Nanobody design against a DUF1858 domain-containing protein from Carnobacteriaceae

Target sequence: MKKINLNETVYQLIQQYPELKNILVHMGFTPLQNDHLLNSVGRMMPLKKGAEQIGLDIPELIAKLEGQGFTIEENA

Starting nanobody, numbered sequentially rather than by an antibody scheme: EVQLVESGGGLVQPGRSLTLSCAASGFDFRKYIMGWYRQAPGKQRELVAAIEDDTTLYADSVKGRFTISRDNAKNSIYLQMNSLRPEDTALYYCAAIDWRYGIVYWGQGTQVTVSS

Co-folded model of the target and the binder:
Amino acid sequence: MKKINLNETVYQLIQQYPELKNILVHMGFTPLQNDHLLNSVGRMMPLKKGAEQIGLDIPELIAKLEGQGFTIEENA
Amino acid sequence: EVQLVESGGGLVQPGRSLTLSCAASGFDFRKYIMGWYRQAPGKQRELVAAIEDDTTLYADSVKGRFTISRDNAKNSIYLQMNSLRPEDTALYYCAAIDWRYGIVYWGQGTQVTVSS
């Protein structure tokens, strides 16, 4: 079972699920294409917060990830 | 006009401490990830530390020795550098980072030299 907690950093999630990078980029999470950003500030950027900052619709993000076989969680 | 002005650099002996300051003007720095980068001669700039709200990030090479902080009233960030080593020698830059675009503003840099 592939779990994503929305409060984990984009760096941690992509380390755990490398395929997630391209999935997120295709959804519009284009800053993840920049490895300098991913390997630096991406280490402090939770997936939900990062998506909100670039203007992605969070319910749509969740639905798309669930369609890719992920189980989505949100906890502190 | 947007400005980031670093200060506090200097020559120090190994094992000593320095505090770097960066004063921001011309923008609301609270809307950005603020960070310290450094560049040694012949090397690429590397992130040293970053802060957004109360969340901090450190390069592995400086964890436990360096502390980033900010003072919203003074529009400033700081880097407390303890237990300095010769490999910390570099030009240290303040940066404002917008996650969407990367580094949006750079300061001019302040030199830190750690030598016996």

All structures and binding effects here were computed, not measured, and would need experimental confirmation.

1. I51V+W99I was made in the starting nanobody, the current lead. Binder Ile51 grazed target Met44, while Trp99 in CDR3 lay against target Val10, Phe29, Pro31, Leu32, Leu37, Val41, Gly42 and Met45. The pair yielded a binder predicted to grip less firmly than the lead, and was dropped. No reliable pose emerged, probably because isoleucine could not cover the broad hydrophobic patch under the tryptophan, although I51V may have contributed.

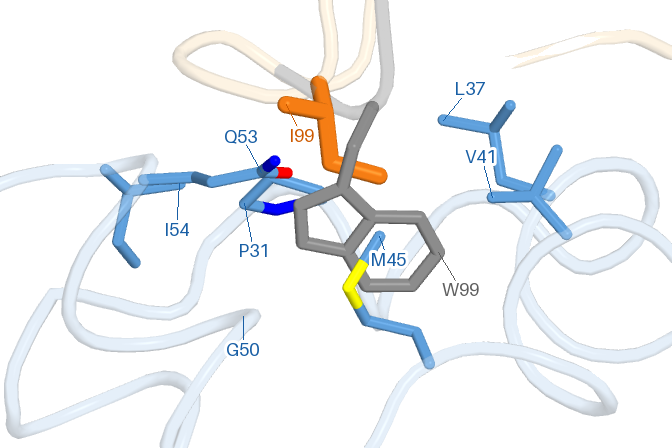
W99I with target Pro31, Leu37, Val41, Met45, Gly50, Gln53 and Ile54, showing the old side chain in gray, the new in orange and the target in blue. The close-ups each come from a single predicted structure, whose polar contacts are dashed; some don't hold up in repeat predictions, and the text doesn't count them.

2. E52D+R100K+V104E changed binder Glu52, which salt-bridged target Lys49 and hydrogen-bonded to Gln53; Arg100, which rested on target Gln53 and Ile54; and Val104, which had no steady contact. This binder was expected to bind about as avidly as the current lead and was not kept. Asp52 retained the salt bridge without the hydrogen bond, Lys100 kept both partners, and Glu104 reached target Leu37. Binder Tyr37 also gained target His36 and Ser40, so small gains and losses may have cancelled.

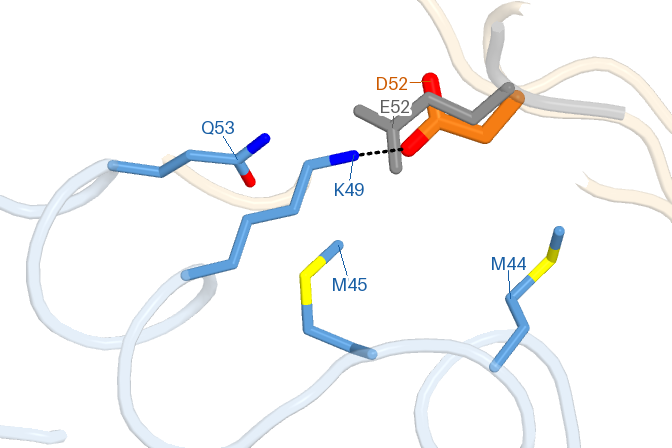
E52D with target Met44, Met45, Lys49 and Gln53.

3. E52I+I97V replaced the acid facing target Lys49 and Gln53 and shortened binder Ile97, which sat on target Val41. The mutations were expected to lower affinity and were discarded. The complex could not be modelled with confidence. A branched hydrocarbon may have suited those polar neighbours poorly, but neither mutation was isolated.

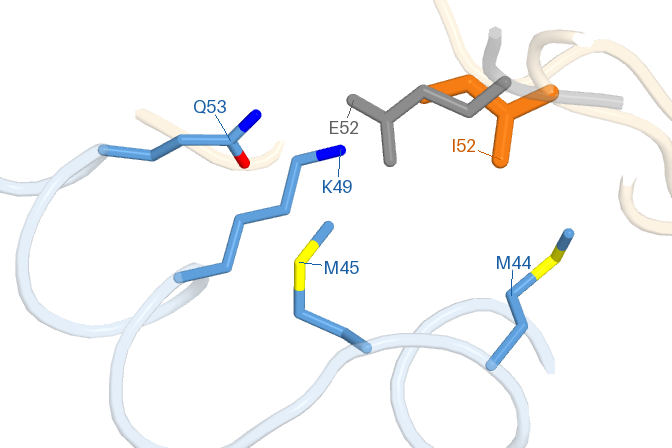
E52I with target Met44, Met45, Lys49 and Gln53.

4. E52Y+T55V+L57F altered CDR2, where Glu52 held target Lys49 and Gln53, Thr55 touched target Met44, and Leu57 covered target Arg43 and Met44. My read of the prediction was probably no real difference, and the current lead stayed. Tyr52 met target Met45 and Gln53, Val55 added target Pro46 and Lys49, and Phe57 kept leucine's partners. Binder Asp54 formed a salt bridge to target Lys49, perhaps compensating for the one lost.

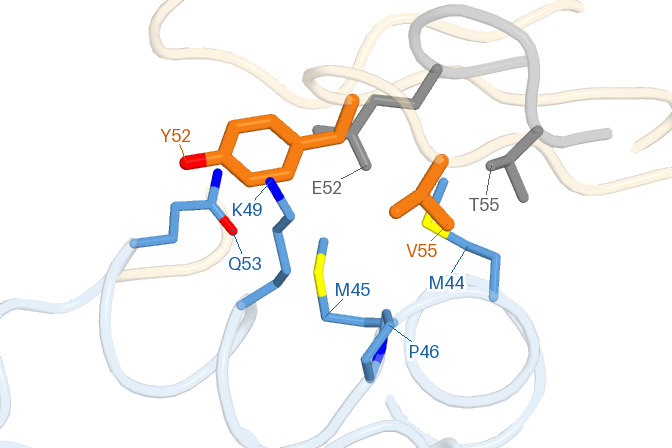
E52Y+T55V with target Met44, Met45, Pro46, Lys49 and Gln53.

5. A50V+E52Q+R100E enlarged binder Ala50, which brushed target Met44, neutralized Glu52 opposite target Lys49, and reversed the charge beside target Gln53 and Ile54. The resulting binder was predicted to grip about as firmly as the current lead, which was retained. Val50 settled on target Met44, Gln52 made only glancing contacts, and Glu100 kept target Ile54. Binder Trp99 traded target Val10 and Gly42 for a hydrogen bond to the target Gly50 backbone. The Glu52 salt bridge again looked replaceable.

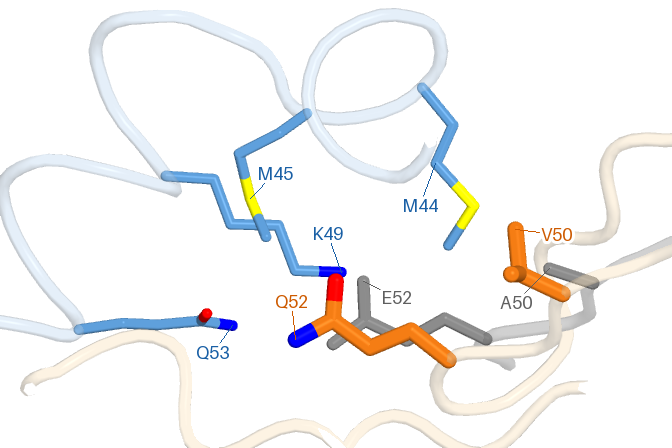
A50V+E52Q with target Met44, Met45, Lys49 and Gln53.

6. A50S+L57I+W99I changed binder Ala50 near target Met44, Leu57 on target Arg43 and Met44, and Trp99 on the hydrophobic patch. This design was expected to bind less avidly than the current lead and was set aside. Its placement was uncertain, as in design 1, which made the shared W99I the likeliest cause.

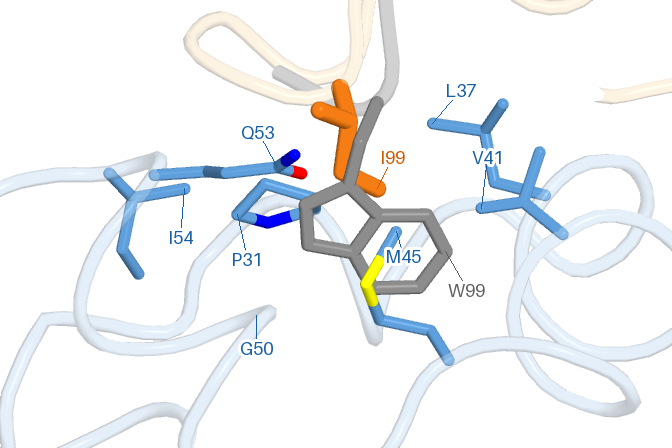
W99I with target Pro31, Leu37, Val41, Met45, Gly50, Gln53 and Ile54.

7. L57W+I97A+R100K replaced binder Leu57 on target Arg43 and Met44, Ile97 on target Val41, and Arg100 on target Gln53 and Ile54. The combination was expected to lower affinity and was not carried forward. No dependable pose was found. Tryptophan may have been too bulky, or alanine too short to reach target Val41; R100K had been tolerated in design 2.

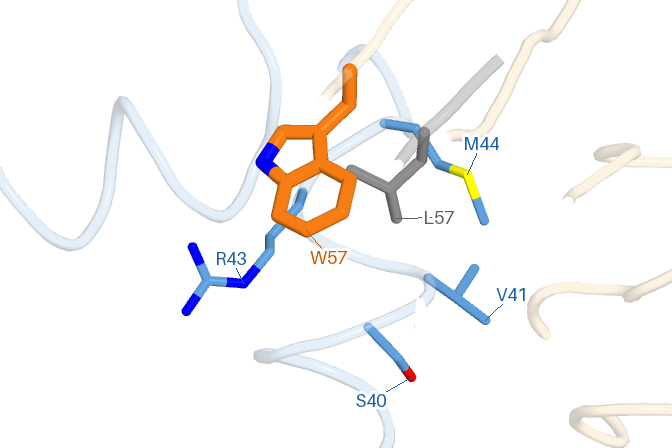
L57W with target Ser40, Val41, Arg43 and Met44.

8. R100K+G102A changed CDR3, where Arg100 lay along target Gln53 and Ile54 and Gly102 skimmed target Leu37. I read the prediction as a probable gain in affinity, and this became the current lead. Lys100 kept target Ile54, while Ala102 met target Pro31. Binder Tyr37 gained target His36 and a hydrogen bond to Ser40, and binder Trp99 reached target Gln53. Alanine's methyl may have added packing and steadied the loop, though its effect was not separated from lysine's.

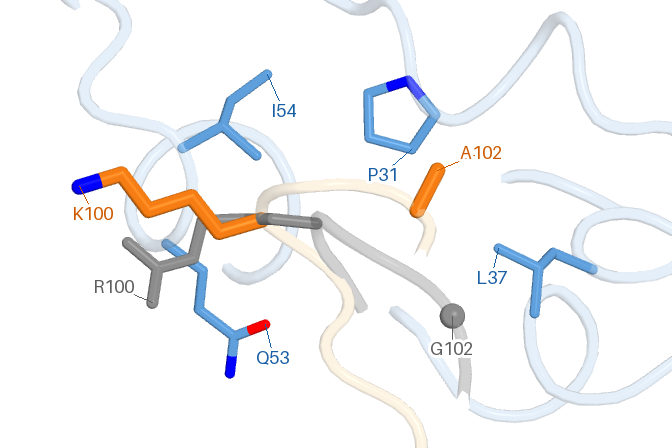
R100K+G102A with target Pro31, Leu37, Gln53 and Ile54.

9. T55L+L57F+I97V altered binder Thr55 on target Met44, Leu57 on target Arg43 and Met44, and Ile97 on target Val41. It yielded a binder predicted to grip more firmly than the current lead, and all three mutations were kept. Leu55 extended to target Pro46, Phe57 and Val97 retained their partners, and binder Ile33 gained target Met44. Fuller hydrophobic cover around that methionine plausibly helped. Valine's acceptance at 97 also pointed to E52I as the problem in design 3.

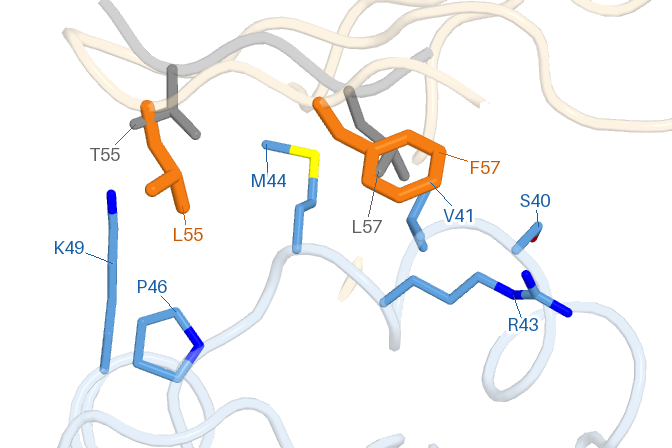
T55L+L57F with target Ser40, Val41, Arg43, Met44, Pro46 and Lys49.

10. F57I+W99H replaced binder Phe57, on target Arg43 and Met44, and Trp99, which spanned the hydrophobic patch and now hydrogen-bonded to the target Gly50 backbone. This binder was expected to bind far less avidly than the current lead and was rejected. It could not be placed reliably. Histidine, smaller and more polar, probably substituted poorly for tryptophan, and losing the ring at 57 may have compounded that.

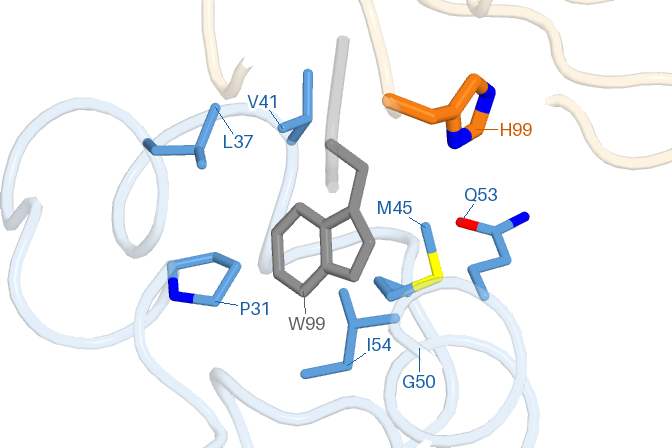
W99H, laid onto the earlier design's pose, with target Pro31, Leu37, Val41, Met45, Gly50, Gln53 and Ile54.

11. E52D+I103Y shortened the acid paired with target Lys49 and Gln53 and replaced binder Ile103, which had no steady contact. The pair was expected to raise affinity and joined the current lead. Asp52 kept both salt bridge and hydrogen bond, Tyr103 found no steady partner, and binder Trp99 lost target Pro31. These contacts did not explain the gain.

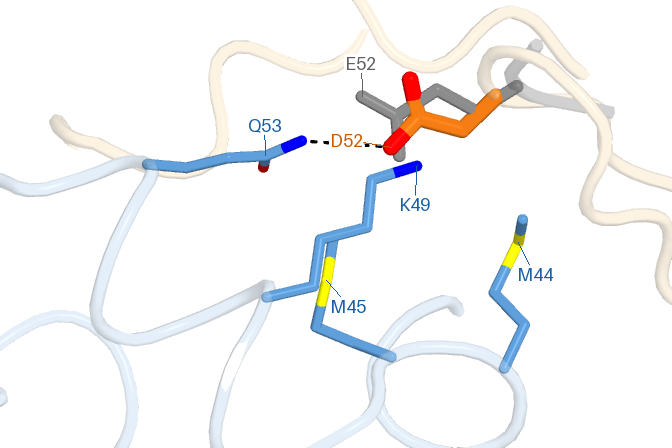
E52D with target Met44, Met45, Lys49 and Gln53.

12. Y32F+T56I changed binder Tyr32, which had no lasting target contact, and Thr56, which grazed target Met44. My read was probably no real difference in predicted affinity, so the current lead stood. Neither new side chain engaged the target steadily, consistent with peripheral positions.

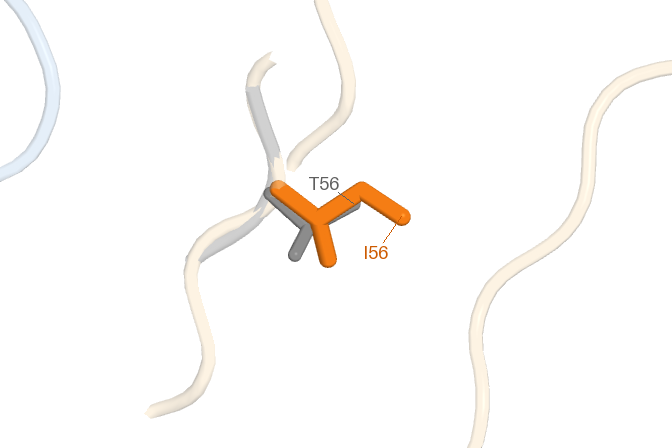
T56I, with no target residue close enough to draw.

13. I33W+A50Y+K100H put rings at binder Ile33 in CDR1, which touched target Val41, Met44 and Met45; Ala50, beside target Met44; and Lys100, on target Ile54. It yielded a binder predicted to grip far less firmly than the current lead, and was dropped. No trustworthy pose remained. The large residues at 33 and 50 may have crowded target Met44, though K100H could not be excluded.

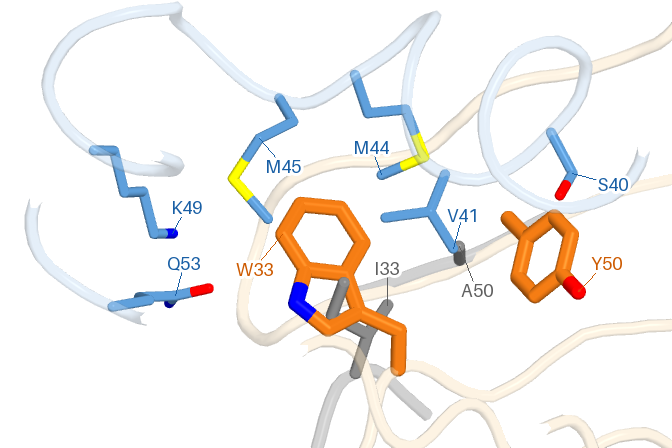
I33W+A50Y with target Ser40, Val41, Met44, Met45, Lys49 and Gln53.

14. L55V+F57V shrank binder Leu55, then on target Pro46 and Lys49, and Phe57, on target Arg43 and Met44. The design was expected to bind far less avidly than the current lead and was discarded. Val55 only brushed target Met44, Val57 kept its partners, and binder Asp52 lost its hydrogen bond to target Gln53. Because Val55 had been tolerated alongside Phe57 in design 4, losing the ring's broad surface probably mattered.

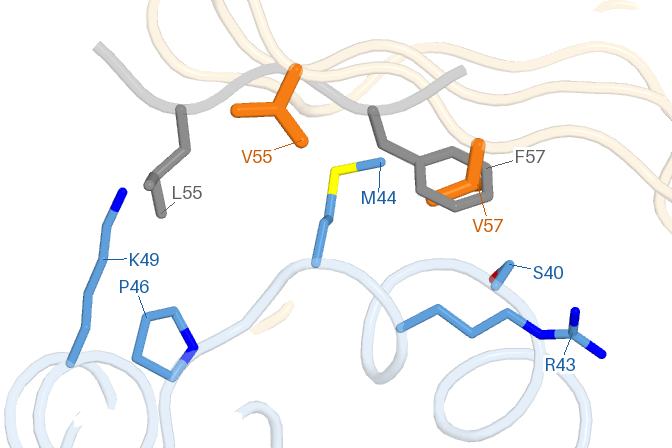
L55V+F57V with target Ser40, Arg43, Met44, Pro46 and Lys49.

15. A50E+W99L changed binder Ala50, next to target Met44, and Trp99, on the hydrophobic patch and the target Gly50 backbone. I read this as probably a large loss in predicted affinity, and the current lead was unchanged. Glu50 touched target Met44 and hydrogen-bonded to the Val41 backbone, but Leu99 reached only target Pro31 and Ile54. Leucine apparently could not replace the indole's breadth or hydrogen bond, and burying a charge at 50 may also have been costly.

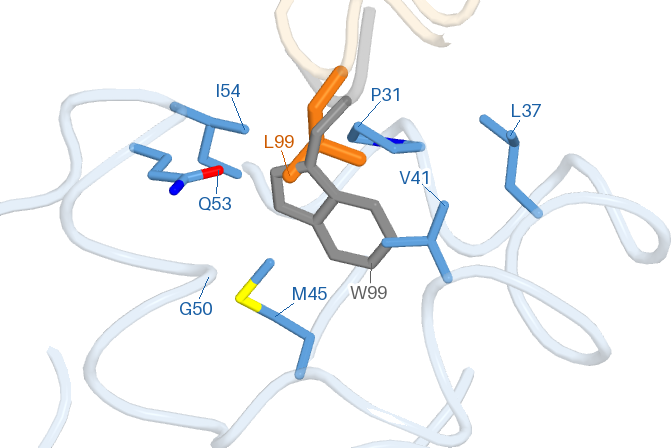
W99L with target Pro31, Leu37, Val41, Met45, Gly50, Gln53 and Ile54.

16. D53N+F57T replaced binder Asp53, which salt-bridged target Lys49, and Phe57, on target Arg43 and Met44. The mutations were expected to lower affinity sharply and were not kept. The binding geometry was unresolved. Losing the charge, the ring or both could have been responsible.

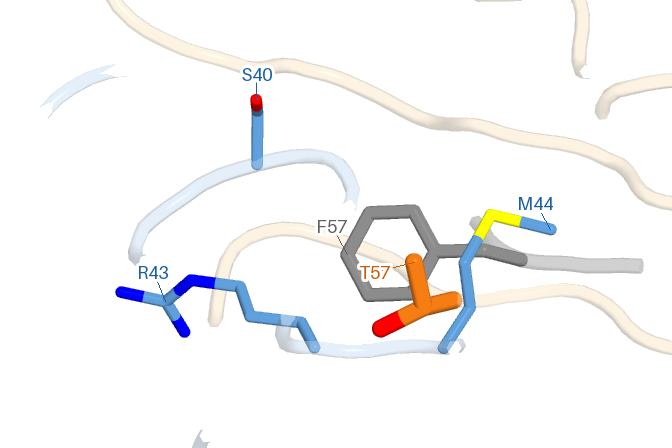
F57T with target Ser40, Arg43 and Met44.

17. T56I+V104T changed binder Thr56, which skimmed target Met44, and Val104, which lacked a steady partner. The pair yielded a binder predicted to grip more firmly than the current lead, and replaced it. Ile56 still only skimmed target Met44 and Thr104 made no steady contact, leaving the gain unexplained.

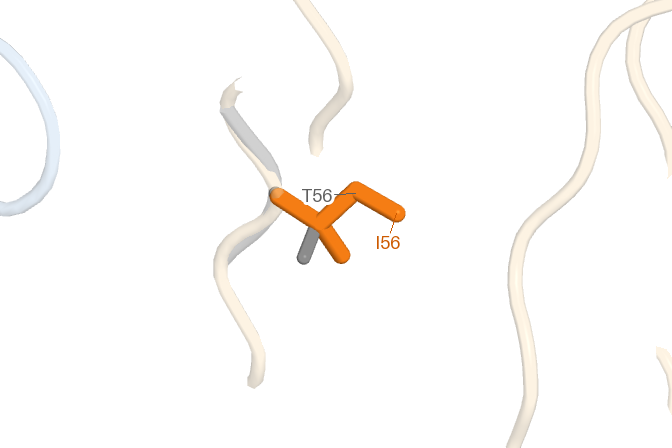
T56I, with no target residue near enough to show.

Design 17 was the best overall, with a confidently modelled interface and far better predicted binding than the start. It carried E52D+T55L+T56I+L57F+I97V+R100K+G102A+I103Y+V104T.

Final sequence: EVQLVESGGGLVQPGRSLTLSCAASGFDFRKYIMGWYRQAPGKQRELVAAIDDDLIFYADSVKGRFTISRDNAKNSIYLQMNSLRPEDTALYYCAAVDWKYAYTYWGQGTQVTVSS

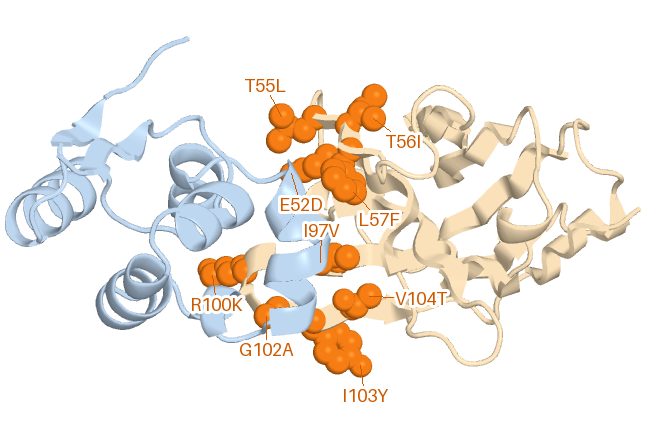
The final complex, with the target in pale blue, the binder in pale orange and side chains that differ from the start as orange spheres.

The predictions favored a binder built around two aromatic residues. Trp99 covered the target's hydrophobic patch, including Phe29, Leu37, Val41 and Met45, and hydrogen-bonded to the target Gly50 backbone. Phe57 lay across target Arg43 and Met44. Around them, the models favored modest aliphatic side chains: Ile33 and Val97 on target Val41, Ala50 on target Met44, Leu55 on target Pro46 and Lys49, and Ala102 on target Pro31, with a backbone hydrogen bond to target Asn34. Binder Asp52 and Asp53 complemented the charge of target Lys49, though position 52 tolerated tyrosine or glutamine in combination with other mutations. Binder Lys100 rested on target Ile54, and framework Tyr37 and Leu47 on target Ser40.

The predictions disfavored every replacement tried for binder Trp99, and exchanging Phe57 for isoleucine, valine or threonine. More tentatively, they argued against large rings at binder positions 33 and 50, isoleucine at 52, asparagine at 53, tryptophan at 57 and alanine at 97. Because every design combined mutations, each of these preferences remained an inference.